Client: The target is replication restart protein PriB: MNTLELSARVLECGAMRHTPAGLPALELLLVHESEVVEAGHPRRVELTISAVALGDLALLLADTPLGTEMQVQGFLAPARKDSVKVKLHLQQARRIAGSMGRDPLVG

The starting antibody Fv, numbered sequentially along each chain, is: VH: QVQLVESGPGRVKPSQTLSLTCTVSGDSSSSDIIGWNWIRQPAGKELEWIGRIVDDGFKTYNPSLKSRVTISVDRSKNEFSLTLNSVTAADTAVYFCGRSSEYIPLAYWGQGTLVTVSS VL: AIQMTQSPSTLSASVGDRVTITCRASQDIDSSLAWYQQKPGKAPKLLIYDATKLQSGVPTRFSGSGSGTEFTLTISSLQPDDFASYYCQQYYRGYTFGRGTKVEIK

Consultant: Every structure and binding outcome here is computed rather than measured.

Client: Is the first swap, VH T60D, deleterious to binding?

Consultant: No, it is predicted to be advantageous, and this becomes the working design. In CDR-H2, Thr60 grazes target His18 and Gly22, while Asp60 grazes only His18. VH Arg52 gains packing against target Ala21, and VH Ser100 loses its hydrogen bond to that residue's backbone. These small shifts don't clearly explain the gain.

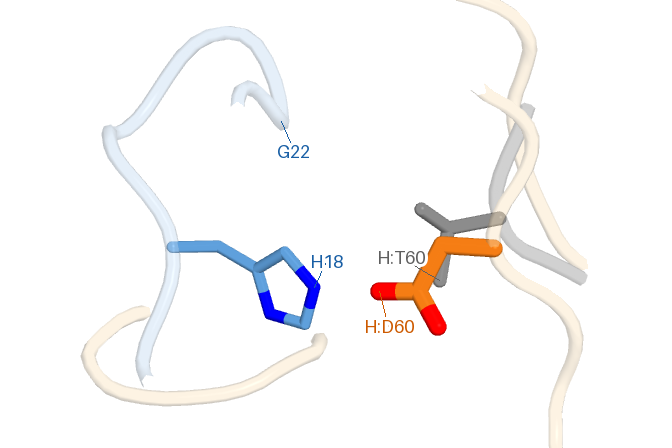
VH T60D near target His18 and Gly22, with the old side chain gray, the new one orange and target residues blue. Only one of the repeated predictions is pictured each time, with dashes for its possible hydrogen bonds; the text counts only contacts that most of the models share.

Client: Which direction does affinity move with VH D32G and S101D plus VL S31D and K53T?

Consultant: Upward, by prediction, and all four are kept. In CDR-L1, Asp31 forms a salt bridge with target Arg80, which serine only brushed. VL Thr53 gives up the lysine's hydrogen bond to the target Lys81 backbone. VH Asp101 retains a backbone bond to target Ala21, and VH position 32 has no steady contact either way. Elsewhere, VH Arg52 gains a hydrogen bond to target His18. The new charge pair plausibly helps, but no swap is isolated.

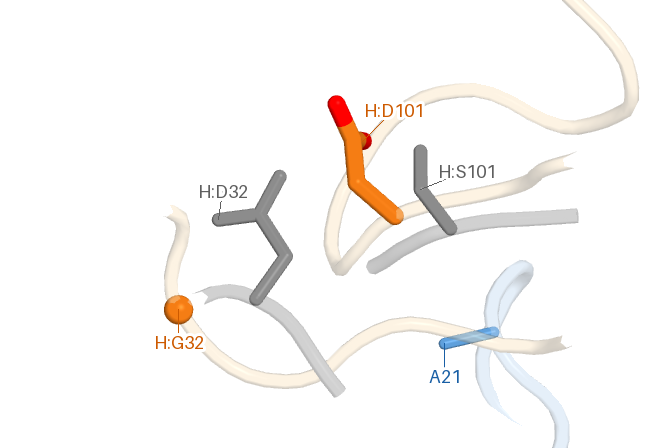
VH S101D and D32G, shown with target Ala21.

Client: In which direction do VL D31E, Y92R, G94A and Y95W push binding?

Consultant: Sharply downward in the model, so they are dropped. VL Glu31 still pairs with target Arg80, but CDR-L3 loses hydrogen bonds: positions 92 and 94 to target His18, and position 95 to the target Pro20 backbone, where tryptophan offers only packing. VL Arg92 also puts a positive charge beside target Arg17. Repulsion and lost bonds may both contribute.

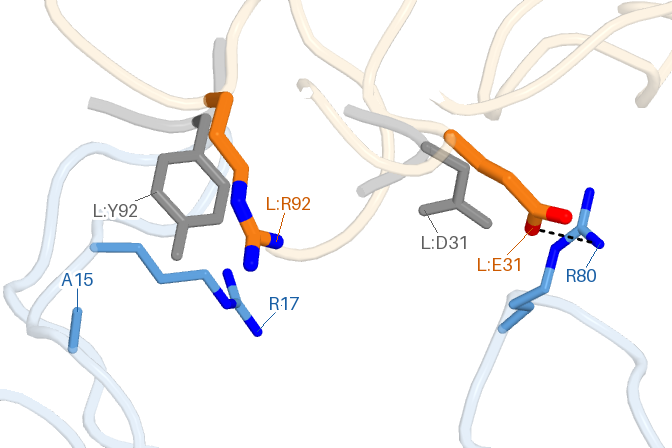
VL Y92R and D31E, with target Ala15, Arg17 and Arg80.

Client: If the working design acquires VL Y91H, which way would binding move?

Consultant: Downward, the prediction says, so tyrosine stays. This CDR-L3 ring rests against target Pro20, whereas histidine only skims Pro20 and His18. Proline stacks well on aromatic faces, and the smaller, more polar ring probably covers it less well. A new bond from VH Arg52 to the target Pro20 backbone doesn't compensate.

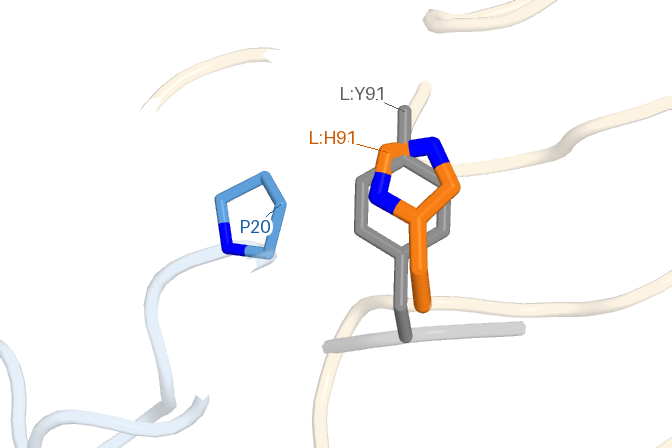
VL Y91H beside target Pro20.

Client: Up, down or flat: binding after VH Y103R?

Consultant: Down, as modelled, and the swap is discarded. In CDR-H3, Tyr103 lies against target Arg80 and Lys81 and hydrogen-bonds to the Pro78 backbone. Arginine loses all that and merely grazes target Pro20, while VH Arg52 and Ser100 lose hydrogen bonds too. A positive side chain likely suits this basic patch poorly.

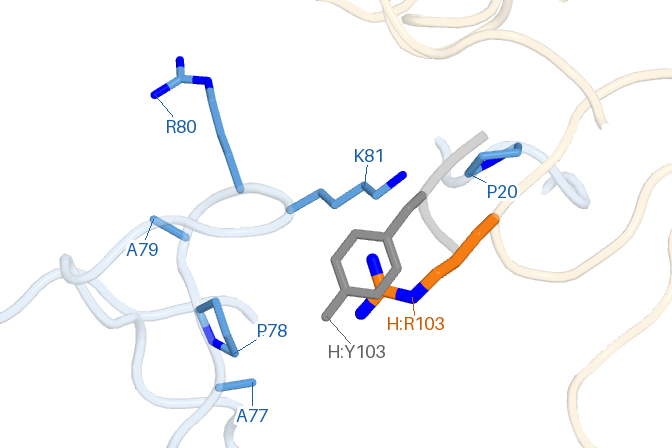
VH Y103R, with target Pro20 and Ala77 through Lys81.

Client: Are VH E102K, I104V and P105F with VL Y91T deleterious?

Consultant: Yes, severely so in the prediction, and none is kept. In the working design, VH Ile104 leans on target Lys81 and VL Tyr91 on target Pro20, which VH Glu102 and Pro105 lightly touch. The variant cannot be placed reliably on PriB, so its contacts are unknown. Losing the VL Tyr91 ring is one suspect, given the histidine trial.

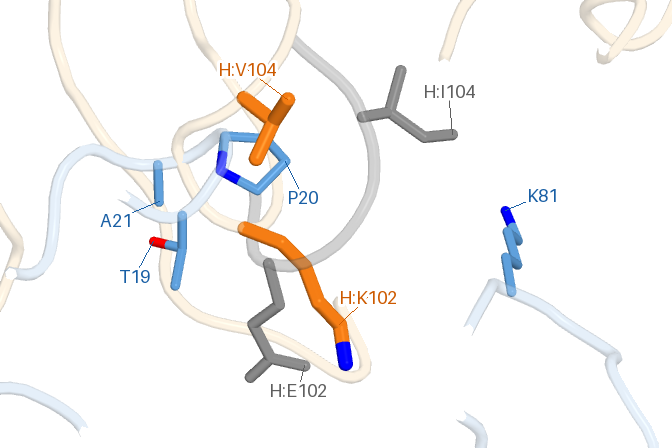
VH E102K and I104V laid onto the earlier design's pose, with target Thr19, Pro20, Ala21 and Lys81.

Client: Which way does affinity move with VH I34W and S100M plus VL Y91L?

Consultant: Far downward, by prediction, so the working design stands. Beforehand, VH Ile34 brushes target Ala21, VH Ser100 bonds to the target Pro20 backbone, and VL Tyr91 covers that proline. No dependable binding arrangement emerges afterward. Added bulk, a lost serine hydroxyl and a lost aromatic ring are all possible causes.

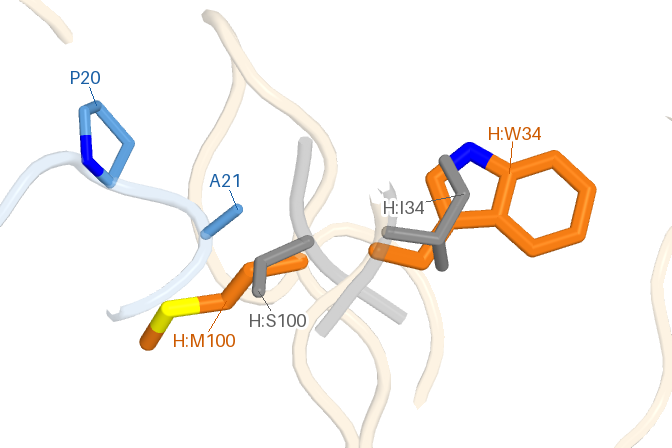
VH S100M and I34W, with target Pro20 and Ala21.

Client: Where do VH G35I and S100F with VL R93T push binding?

Consultant: Steeply downward in the model, and they are set aside. VH Gly35 sits near target Ala21, VH Ser100 bonds to target Pro20, and VL Arg93 skims target Meta16 and His18. The new complex is too uncertain to read, but large side chains replacing two small ones could crowd this target loop.

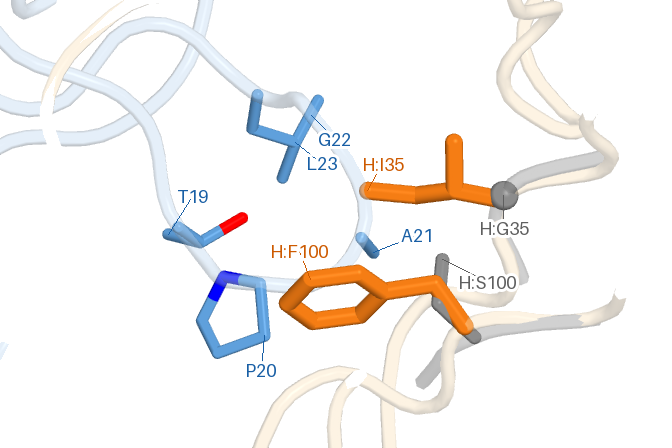
VH S100F and G35I laid onto the earlier design's pose, with target Thr19 through Leu23.

Client: Suppose the working design acquires VH G35D, R52L and D101G. Where would binding go?

Consultant: A long way down, by prediction, so none carries forward. VH Arg52 bonds to target His18 and lies against Gly22, and leucine's side chain cannot make that bond. VH Asp35 adds charge where glycine approached target Ala21, and VH Gly101 might loosen the backbone that bonds there. Without a trustworthy placement, these remain guesses.

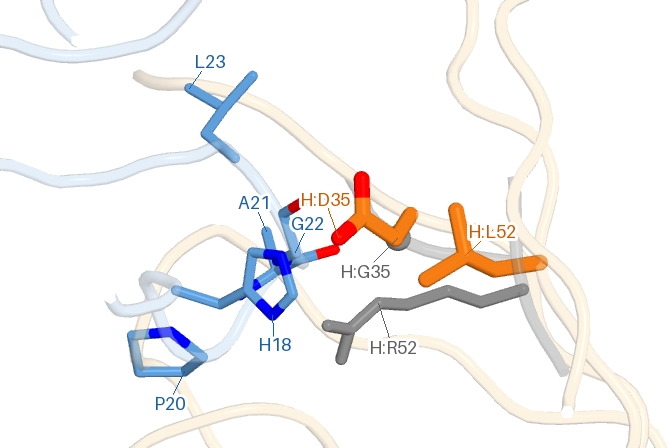
VH R52L and G35D laid onto the earlier design's pose, with target His18 and Pro20 through Leu23.

Client: Up, down or flat after VH D56Q and F58L with VL R93K?

Consultant: Up, as predicted binding goes, and all three join the working design. In CDR-H2, Leu58 keeps phenylalanine's packing with target Leu23 and Pro24 but gives up Gly55, Asp56 and Leu59. VH Gln56 still only grazes target Leu23, as VL Lys93 does target Met16 and His18. VH Tyr103 gains packing with target Pro78. The phenylalanine's wider reach seems dispensable, though the cause of the gain is unclear.

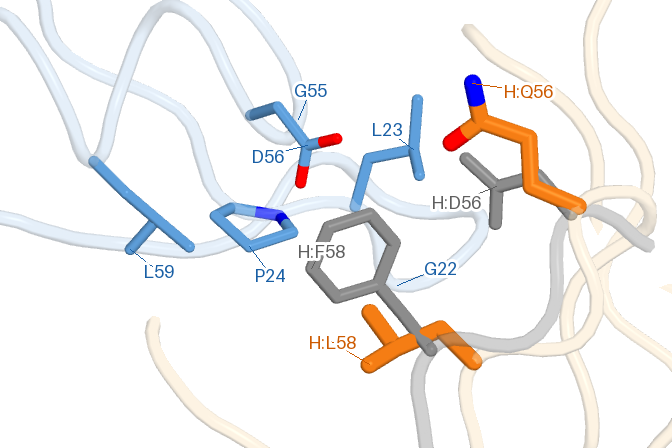
VH F58L and D56Q, with target Leu23, Pro24, Gly55, Asp56 and Leu59.

Client: Are VH D101G and Y103E with VL Y92F deleterious?

Consultant: Yes, strongly, according to the model, and they are dropped. VH Gly101 and VL Phe92 preserve their predecessors' contacts. VH Glu103, however, leaves target Pro78, Arg80 and Lys81 and just brushes Pro20. VH Ile104 also loses target Lys81, and VL Asp50 its salt bridge to target Arg80. Together with the arginine trial, this suggests that neither charge replaces the tyrosine's fit.

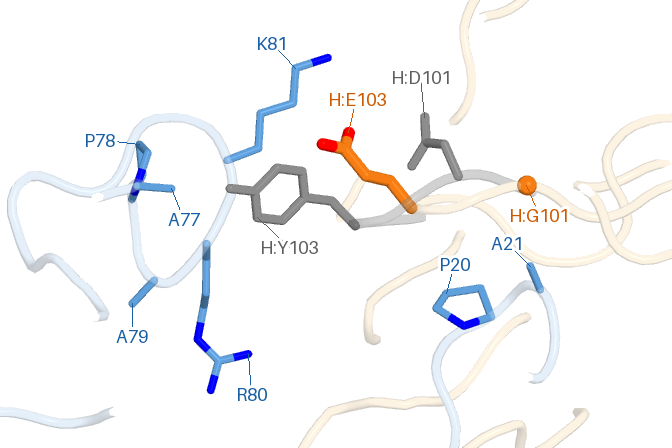
VH Y103E and D101G, with target Pro20, Ala21 and Ala77 through Lys81.

Client: Which direction does affinity take with VH L58F, D101N and E102D plus VL K93R?

Consultant: Downward, by prediction, so nothing changes. VH Phe58 regains its wider contacts, VH Asn101 keeps the backbone bond to target Ala21, and VH Asp102 and VL Arg93 remain peripheral. Yet VH Tyr103 loses its hold on target Pro78 and Arg80. The neighbouring CDR-H3 swaps may shift it, although the two reversions could also matter.

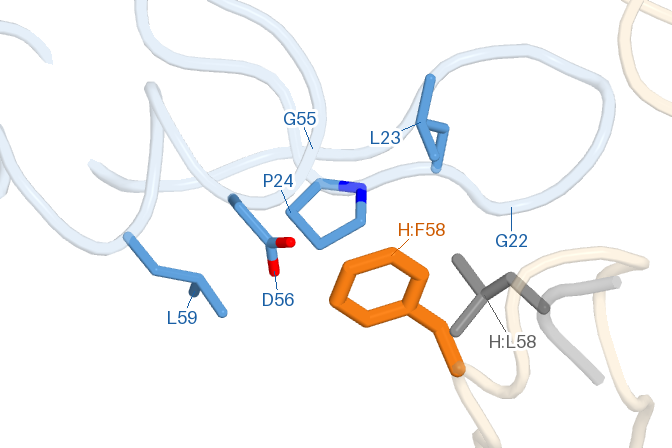
VH L58F, with target Leu23, Pro24, Gly55, Asp56 and Leu59.

Client: In which direction do VH Y103F and P105W with VL D30E push binding?

Consultant: Far downward in the prediction, and they are rejected. VH Phe103 lacks the hydroxyl that can bond to target Pro78, VH Trp105 adds bulk where proline skimmed target Pro20, and VL Glu30 lengthens the acid that paired with target Arg17. The model settles on no reliable complex, so I cannot apportion the loss.

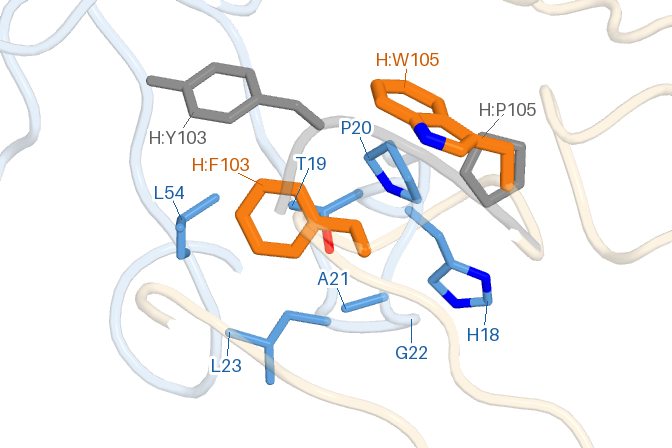
VH Y103F and P105W laid onto the earlier design's pose, with target His18 through Leu23 and Leu54.

Client: If the working design takes VH I33F and I104M with VL Y92D and K93H, how would binding move?

Consultant: Downward, as computed, so they are left out. VH Phe33 and Met104 maintain packing with target Leu23 and Lys81 respectively, and VL His93 stays marginal. VL Asp92 trades packing against target Arg17 for a salt bridge and still bonds to His18. Although new hydrogen bonds appear elsewhere, VH Arg52 loses its bond to target His18, VH Ser100 its bond to target Pro20, and VH Leu58 its contact with target Pro24. Those losses may outweigh the gains.

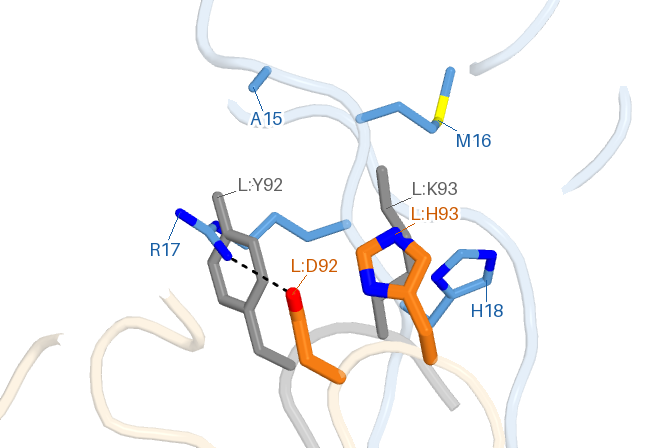
VL Y92D and K93H, with target Ala15 through His18.

Client: Up, down or flat after VH D60K and I104S with VL D50K?

Consultant: Down by a wide predicted margin, and none is kept. In CDR-L2, Lys50 still meets target Arg80, but like charges replace a salt bridge. VH Ser104 loses isoleucine's packing with target Lys81, and VH Tyr103 lets go of target Pro78. VH Lys60 makes fuller contact with target His18, apparently too little to offset this.

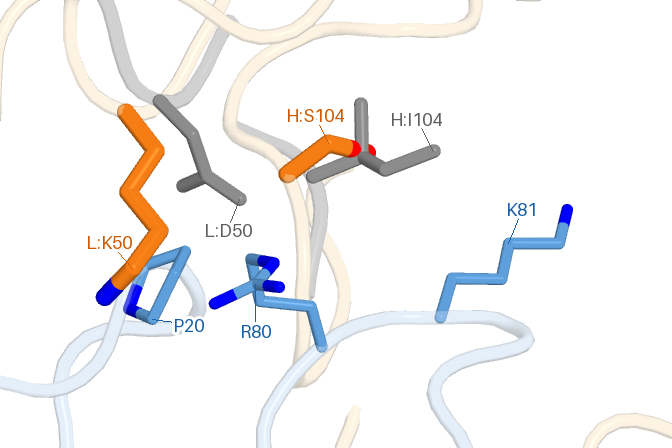
VL D50K and VH I104S, with target Pro20, Arg80 and Lys81.

Client: Which design comes out best overall?

Consultant: The one from the tenth trial, predicted to bind far better than the start, with a confidently modelled interface. It carries VH D32G, D56Q, F58L, T60D and S101D, and VL S31D, K53T and R93K: VH: QVQLVESGPGRVKPSQTLSLTCTVSGDSSSSGIIGWNWIRQPAGKELEWIGRIVDQGLKDYNPSLKSRVTISVDRSKNEFSLTLNSVTAADTAVYFCGRSDEYIPLAYWGQGTLVTVSS VL: AIQMTQSPSTLSASVGDRVTITCRASQDIDDSLAWYQQKPGKAPKLLIYDATTLQSGVPTRFSGSGSGTEFTLTISSLQPDDFASYYCQQYYKGYTFGRGTKVEIK

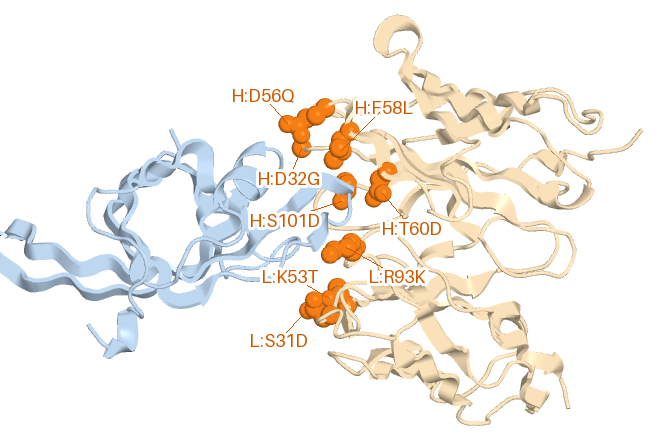
The whole final complex, with the target pale blue, the binder pale orange and side chains that differ from the start as orange spheres.

Client: What does this target want from a binder?

Consultant: The predictions favor a close fit around PriB's Arg17 to Pro24 stretch. VL Tyr91 and Tyr92 lay aromatic rings against target Pro20 and Arg17. VH Arg52, Ser100 and Asp101 and VL Tyr92, Gly94 and Tyr95 supply hydrogen bonds, many involving backbone. Aliphatic VH Ile33, Val54 and Leu58 cover target Leu23.

They also favor acids facing the target's arginines, VL Asp30 at Arg17 and VL Asp31 and Asp50 at Arg80, with VH Tyr103 and Ile104 lying along the target's Pro78 to Lys81 patch.

Single swaps argue against histidine at VL 91 and arginine at VH 103. Less directly, the combined trials argue against positive charge at VL 50 or 92, and against bulky side chains at VH 35, 100 and 105, close to target Pro20 and Ala21.